The starting design is a nanobody (VHH) of 122 residues, directed at an anti-sigma factor antagonist from Actinomycetes.

Target sequence: MRIRTESGIGHTTVSLAGRFDAHEIGDFRKVVDLLIGPGSATLRLDLSNVVFVDSSALAEMLRSQKAAKAVGGEVILVNVSDPVRIILELTELQQVFTLESRTDPTTTTTTTTTTTTTTTTS

Starting nanobody: QVQLVESGGGLVQAGGSLRLSCAASGSESIIFLEGWYRQAPGKQRELVAVIFAGGFIFYADSVEGRSTISSDNAKNTVYLQLSSLKPEDTAVYYCNAITFSGGDDADDLSYWGQGTQVTVSS

Folding the sequences together gives this model.
């Protein structure tokens, strides 16, 4: 799995590509633990290129959400891929996260120009 | 194929305790996540607690500090201990299990029990 980070104002985007499984937990946790702190606790986790998750990866996402909330932030799931979406729906664990989907008017809304919902405070 | 049977619900006074049980039976499928959810009338089903096969446990904020999830692998049973019960804990409590059937998340199956009623009187 590849991990990329991009800093923004008030948040950091972590982009994952490939298989997110037990072998990847150590590297992912190291990245998250460096990024979560009092001044930058909101993490945008871009999952668009994730083709597989297992139970260890799902548990680590929940651990990261708990860690972020403990310092006043959150983990936001961005562009959740179909493999990840299916497991979140099967477990009903999507309720634990803020999800930004294709219907989010900020970047992927087809032809919506009337009112921009400005909830994308990066 | 997994069958789940909840038990231990009933009427309890506010401030009291209950222990819910979820007995699993069926095929030799590997269960990678088991959890408790609840649904009050007119509300969406919400997470209470989950336990992963690796031992990681996550509690919803609404019950953290008042609940304990545990498992007894010899009995194929998962327990939810609730204490300091409040009238807002009144709901049908459902057990859920997610099986891992082959290393492809498209083959993951979700099983639900029929639910057990918990009623907390004031």
């Amino acid at each position: 799995m590849r991990i990329r980070t991009e800093s923004g104002i008030g948040h950091t985007t972590v982009s994952l590509a490939g298989r997110f499984d037990a072998h990847e937990i150590g590297d992912f946790r190291k990245v998250v633990d460096l990024l979560i702190g009092p001044g930058s606790a909101t993490l945008r986790l871009d999952l668009s290129n994730v083709v597989f998750v297992d139970s260890s990866a799902l548990a680590e996402m929940l651990r990261s959400q708990k860690a972020a909330k403990a310092v006043g932030g959150e983990v936001i799931l961005v562009n959740v891929s179909d493999p990840v979406r299916i497991i979140l729906e099967l477990t009903e664990l999507q309720q634990v996260f803020t999800l930004e989907s294709r219907t989010d008017p900020t970047t992927t809304t087809t032809t919506t120009t009337t009112t921009t919902t400005t909830t994308t405070t990066s | 194929q997994v069958q789940l049977v909840e038990s231990g619900g009933g009427l309890v006074q506010a401030g009291g305790s209950l222990r819910l049980s979820c007995a699993a039976s069926g095929s030799e499928s590997i269960i990678f996540l088991e959890g408790w959810y609840r649904q009050a009338p007119g509300k969406q089903r919400e997470l209470v607690a989950v336990i992963f096969a690796g031992g990681f446990i996550f509690y919803a904020d609404s019950v953290e500090g008042r609940s304990t999830i545990s498992s007894d692998n010899a009995k194929n049973t998962v327990y939810l201990q609730l204490s300091s019960l409040k009238p807002e804990d009144t709901a049908v409590y459902y057990c859920n299990a997610i099986t891992f059937s082959g290393g492809d998340d498209a083959d993951d199956l979700s099983y639900w029990g029929q639910g057990t009623q918990v009623t907390v009187s004031s």

Residues are numbered sequentially along each chain, not by an antibody convention. All structures and binding verdicts here rest on computation, not measurement.

The nanobody lies across a largely helical surface. Its CDR2 residues F52, F56 and F58 cover the target's S55, L58, A59, L62, R63 and V96. In CDR1, F32 meets target S55 and L33 meets T91, while I98 and S110 of CDR3 gather around target L90. From the framework, Y37, R45, L47 and W112 engage the target between T91 and Q95, and D61 and E64 form salt bridges with its K69 and K66. Each step alters the parent, the best design so far.

The first step is F58A. In simulations of the complex, the variant is predicted to bind far less favorably than the parent. The binder's F58 rests on target L62 and V96, whereas the alanine variant has no reliably predicted pose. A methyl group probably cannot cover the hydrophobic patch that the ring occupies.

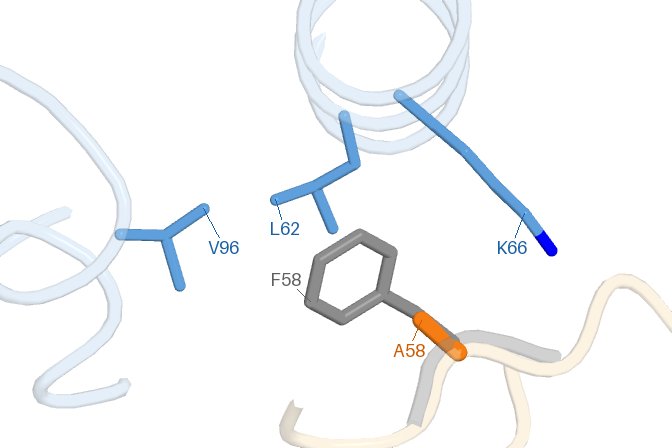
F58A laid onto the parent's pose near target L62, K66 and V96, with the old side chain gray, the new one orange and target residues blue. Each close-up shows one of several predicted models, with close polar atoms joined by dashes; the discussion ignores those that don't recur across predictions.

Under F58S, interaction with the target is predicted to be strongly disfavored. Again the model finds no convincing placement. Serine is small and polar, and its hydroxyl has little to offer target L62 and V96, so the shared failing with alanine seems to be the loss of a broad nonpolar surface.

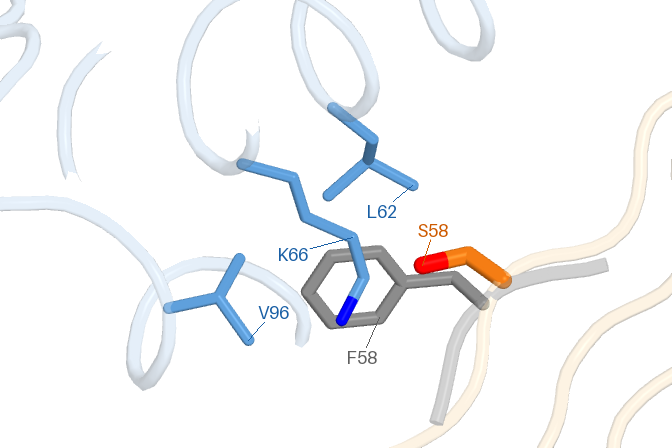
F58S beside target L62, K66 and V96.

F32I with N96F is likely neutral for binding. The isoleucine only grazes target S55, on which the phenylalanine had rested. Binder residue 96 goes from brushing L90 to lying against T91, and binder S110 loses its hydrogen bond to the L90 backbone. Gains and losses may cancel, or each may be minor; the parent stays.

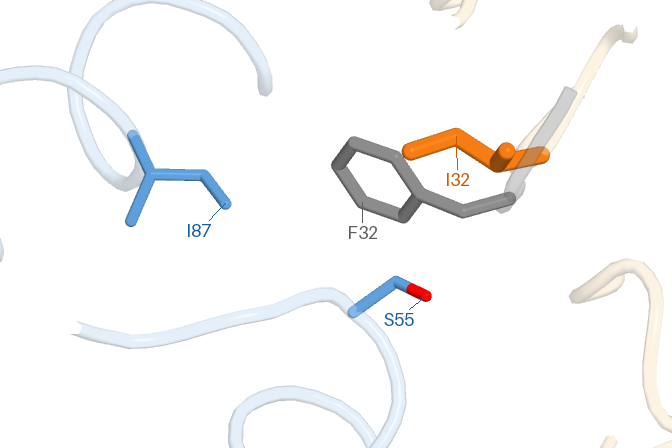
F32I beside target S55 and I87.

Next come L33E and S110T, and the computed verdict is severely detrimental. In the parent, L33 touches target T91 and S110 both touches and hydrogen-bonds to L90; the variant cannot be placed with confidence. Glutamate could bury a charge, and the extra methyl of threonine could crowd L90, but the paired change does not show which is responsible.

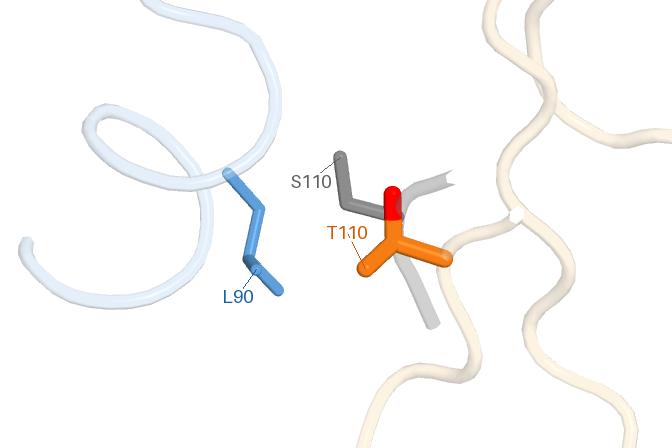
S110T beside target L90.

Consider F56L, which tends to worsen predicted binding. The binder's F56 spans target A59, L62 and R63, and with leucine the pose becomes uncertain. Leucine is hydrophobic too, so the reach and flat face of the ring appear to matter.

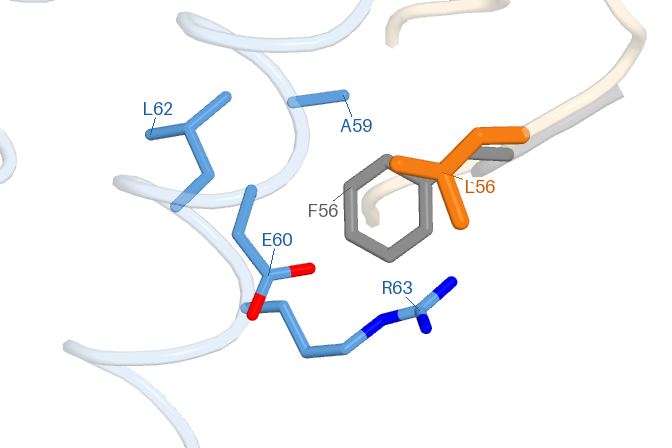
F56L beside target A59, E60, L62 and R63.

If S110H is made, binding is expected to be poorer. Histidine still lies against target L90 but lacks the serine's hydrogen bond to its backbone. The pose shifts, bringing binder F32 onto target L58 and drawing binder L47 out of its packing with Q95. The larger side chain may be hard to accommodate here.

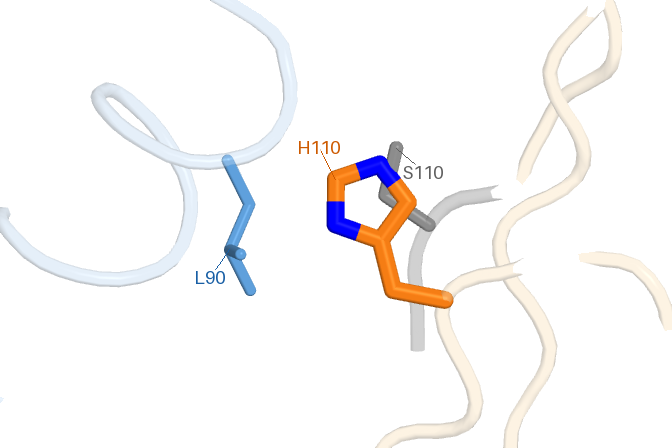
S110H beside target L90.

In the modelled complex, the variant carrying L33Y and F52I is predicted to bind about as favorably as the parent. Tyrosine keeps the contact with target T91 and extends to L93. Isoleucine retains target S55, L58 and A59 but falls short of L62. One side chain may make up for what the other gives away, and neither substitution is kept.

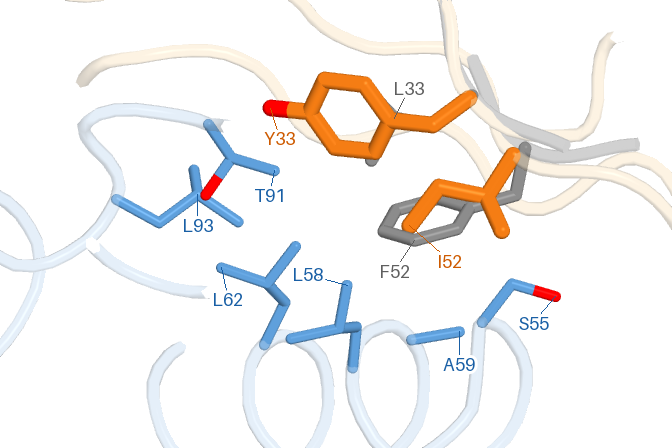
F52I and L33Y among target S55, L58, A59, L62, T91 and L93, with the old binder laid onto the new pose.

With F58I and S110Y together, the interaction is expected to be heavily disfavored. No dependable pose remains to show what becomes of the contacts with target L62, V96 and L90. Both positions have already proved sensitive alone, so either the missing ring at 58 or the added bulk at 110 could be the cause.

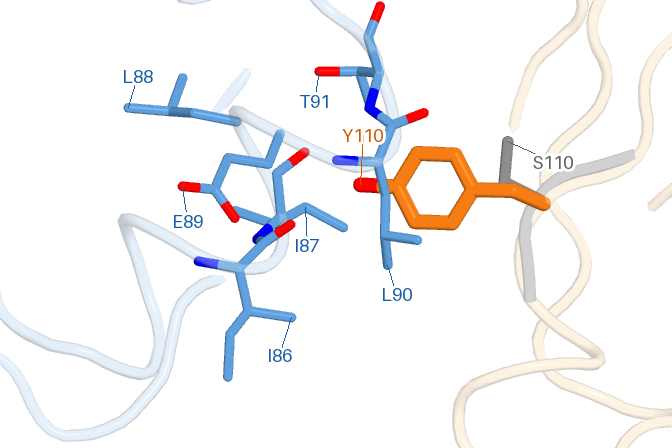
S110Y laid onto the parent's pose beside target residues I86 to T91.

D105F is likely to make no real difference to binding. Neither aspartate nor phenylalanine at this CDR3 position holds a steady contact with the target, although binder L47 stops packing against Q95. A hydrophobic ring presumably adds little when it has no partner surface.

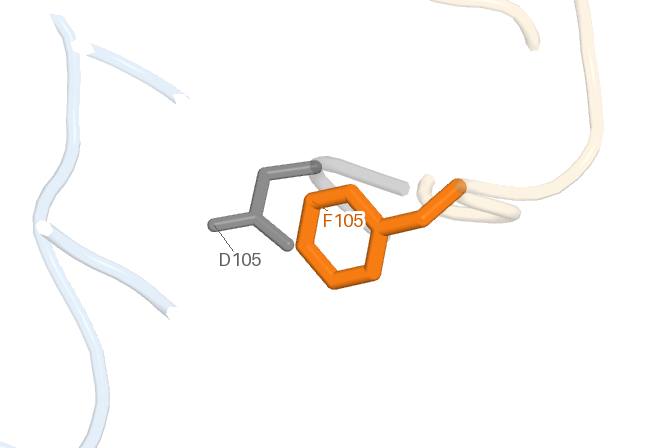
D105F with the old binder laid onto the new pose and no target residue near enough to draw.

For F56L combined with D108E, the computed verdict is detrimental. Leucine keeps target A59 but gives up L62 and R63. In CDR3, glutamate reaches target L90, where aspartate had no lasting contact; binder S110 ceases to pack there, and F32 gains target L58. Since F56L is also unfavorable alone, it is the likelier source of the decline.

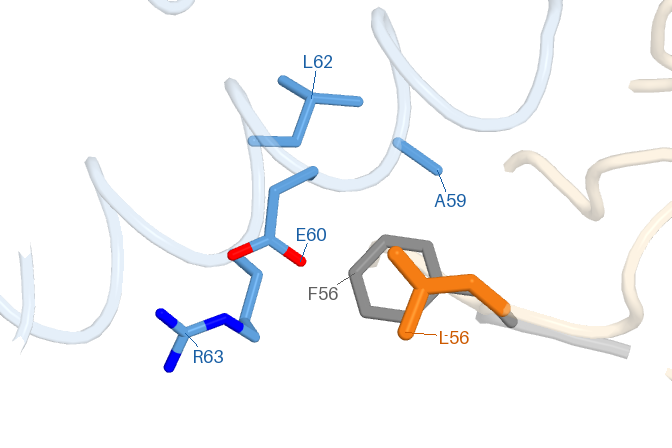
F56L from the double variant, beside target A59, E60, L62 and R63.

Now take N96E, which tends to leave predicted binding alone. The asparagine skims target L90, and the glutamate skims both L90 and T91. Binder I98 loses T91, and S110 loses both its packing and its hydrogen bond at L90. That these losses cost so little suggests the S110 hydrogen bond is not essential. The starting design remains the parent.

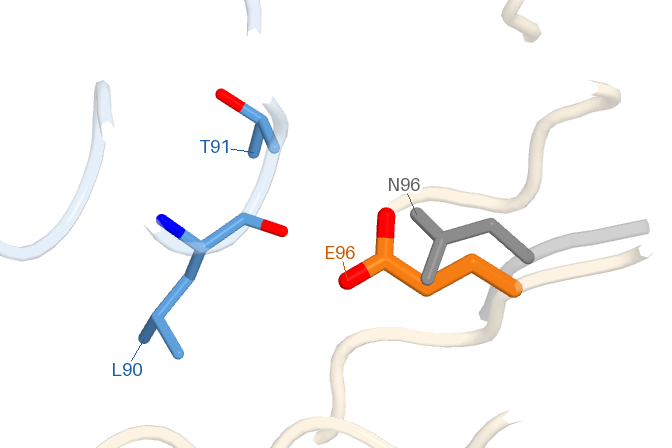
N96E beside target L90 and T91.

If D108Y is made, binding is expected to be better. Where aspartate has no stable partner, tyrosine lies against target I87 and L90 and hydrogen-bonds to the backbone of V53, in a target loop. A ring that covers nonpolar side chains and carries a hydroxyl seems well suited to this mixed site. Binder F32 also gains target L58, while S110 lets go of L90 and L47 no longer packs on Q95. This variant becomes the parent.

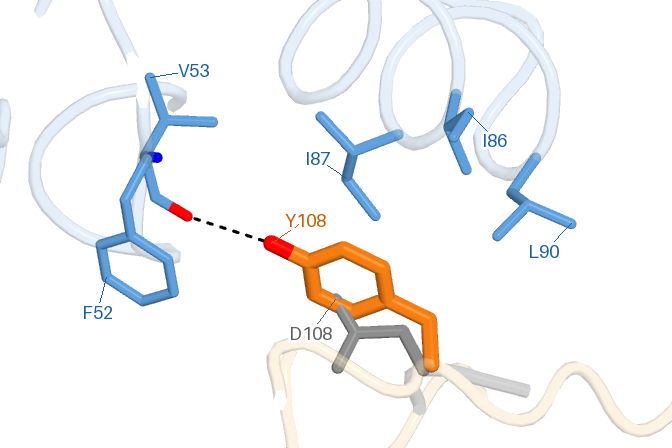
D108Y among target F52, V53, I86, I87 and L90.

In simulations, the F52T variant is predicted to bind less favorably than this new parent. The binder's F52 here touches target S55, L58, A59, L62 and L93, while threonine makes only glancing contact with S55 and A59. Binder W112 regains target E92, evidently without compensating. Set beside the isoleucine tried earlier, this suggests that position 52 needs substantial hydrophobic bulk.

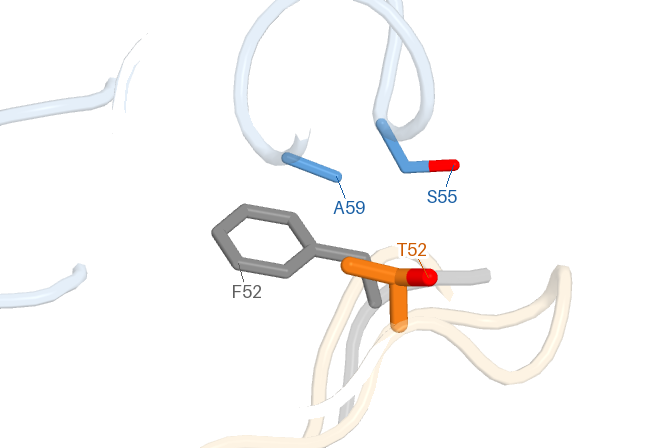
F52T beside target S55 and A59, with the old binder laid onto the new pose.

Under I98L, interaction with the target is predicted to be strongly favored. Leucine keeps the isoleucine's contacts with target L90 and T91 and adds I87. The two residues are isomers, so shape is the likely explanation: leucine branches farther from the backbone and may fit this patch better.

Around it, binder S110 recovers its packing and hydrogen bond at L90, and W112 meets target E92. Binder Y108 gives up L90, F52 gives up S55, and D61 loses a salt bridge that it makes with target K66 in the parent. I98L is carried forward alongside D108Y.

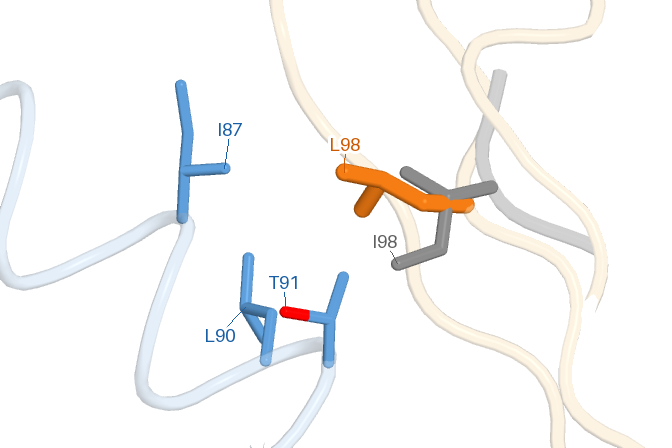
I98L beside target I87, L90 and T91.

F56L, made on this parent, is likely detrimental to binding. Leucine again holds only target A59, leaving L62 and R63 uncovered. The improvements in CDR3 apparently do not relieve the need for the ring, and F56 stays.

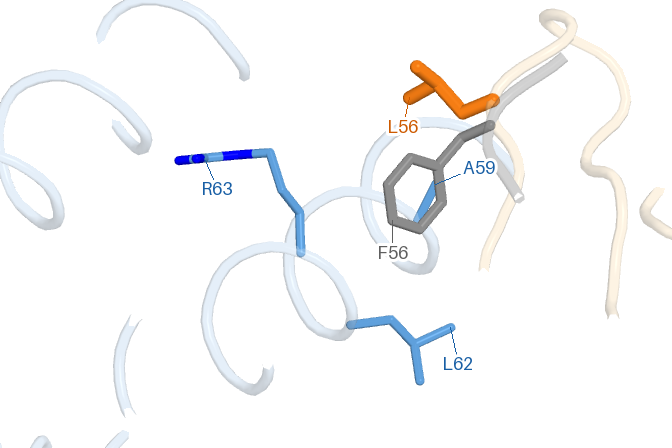
F56L beside target A59, L62 and R63.

For E34T together with G54F, the computed verdict is beneficial. Binder position 34, in CDR1, has no steady target contact with either side chain. At position 54, in CDR2, phenylalanine settles onto target S56 and A59, which glycine did not engage, and binder F52 returns to S55. The small side chains on this helix plausibly leave room for another ring. The contacts point to G54F, but an indirect contribution from E34T cannot be excluded, and both are kept.

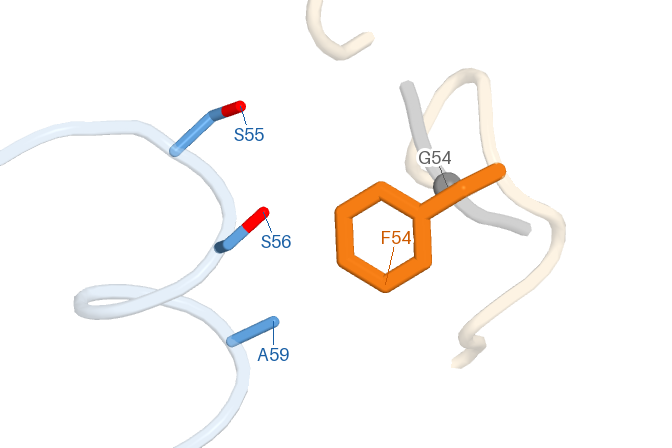
G54F beside target S55, S56 and A59.

The best design overall therefore carries E34T, G54F, I98L and D108Y. It has a confidently modelled interface and is predicted to bind far better than the starting nanobody.

Final sequence: QVQLVESGGGLVQAGGSLRLSCAASGSESIIFLTGWYRQAPGKQRELVAVIFAFGFIFYADSVEGRSTISSDNAKNTVYLQLSSLKPEDTAVYYCNALTFSGGDDADYLSYWGQGTQVTVSS

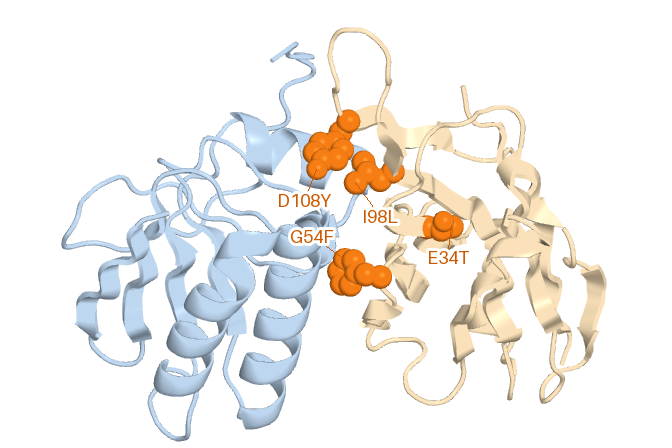
The whole final complex, with the target pale blue, the binder pale orange and the side chains that differ from the start as orange spheres.

The predictions favor broad hydrophobic coverage of two neighboring parts of this target. Along the helix bearing S55, A59, L62 and R63, and across to V96, they favor aromatic rings in CDR2: phenylalanine at binder positions 52, 56 and 58, and probably at 54. Around target I87, L90 and T91, they favor leucine at binder position 98, tyrosine at 108 and a small serine at 110. Framework residues Y37, R45, L47 and W112 still hold the target's T91 to Q95 stretch in the final model, although no step tests them. The starting salt bridges to target K66 and K69 are absent from that model and appear dispensable.

The changes to avoid, by the same predictions, are small or polar residues at binder positions 52 and 58, leucine at 56, and probably larger side chains at 110. A charge at 33 is suspect but was not tested alone. Added hydrophobic bulk is expected to help only where it reaches the target and fits its shape.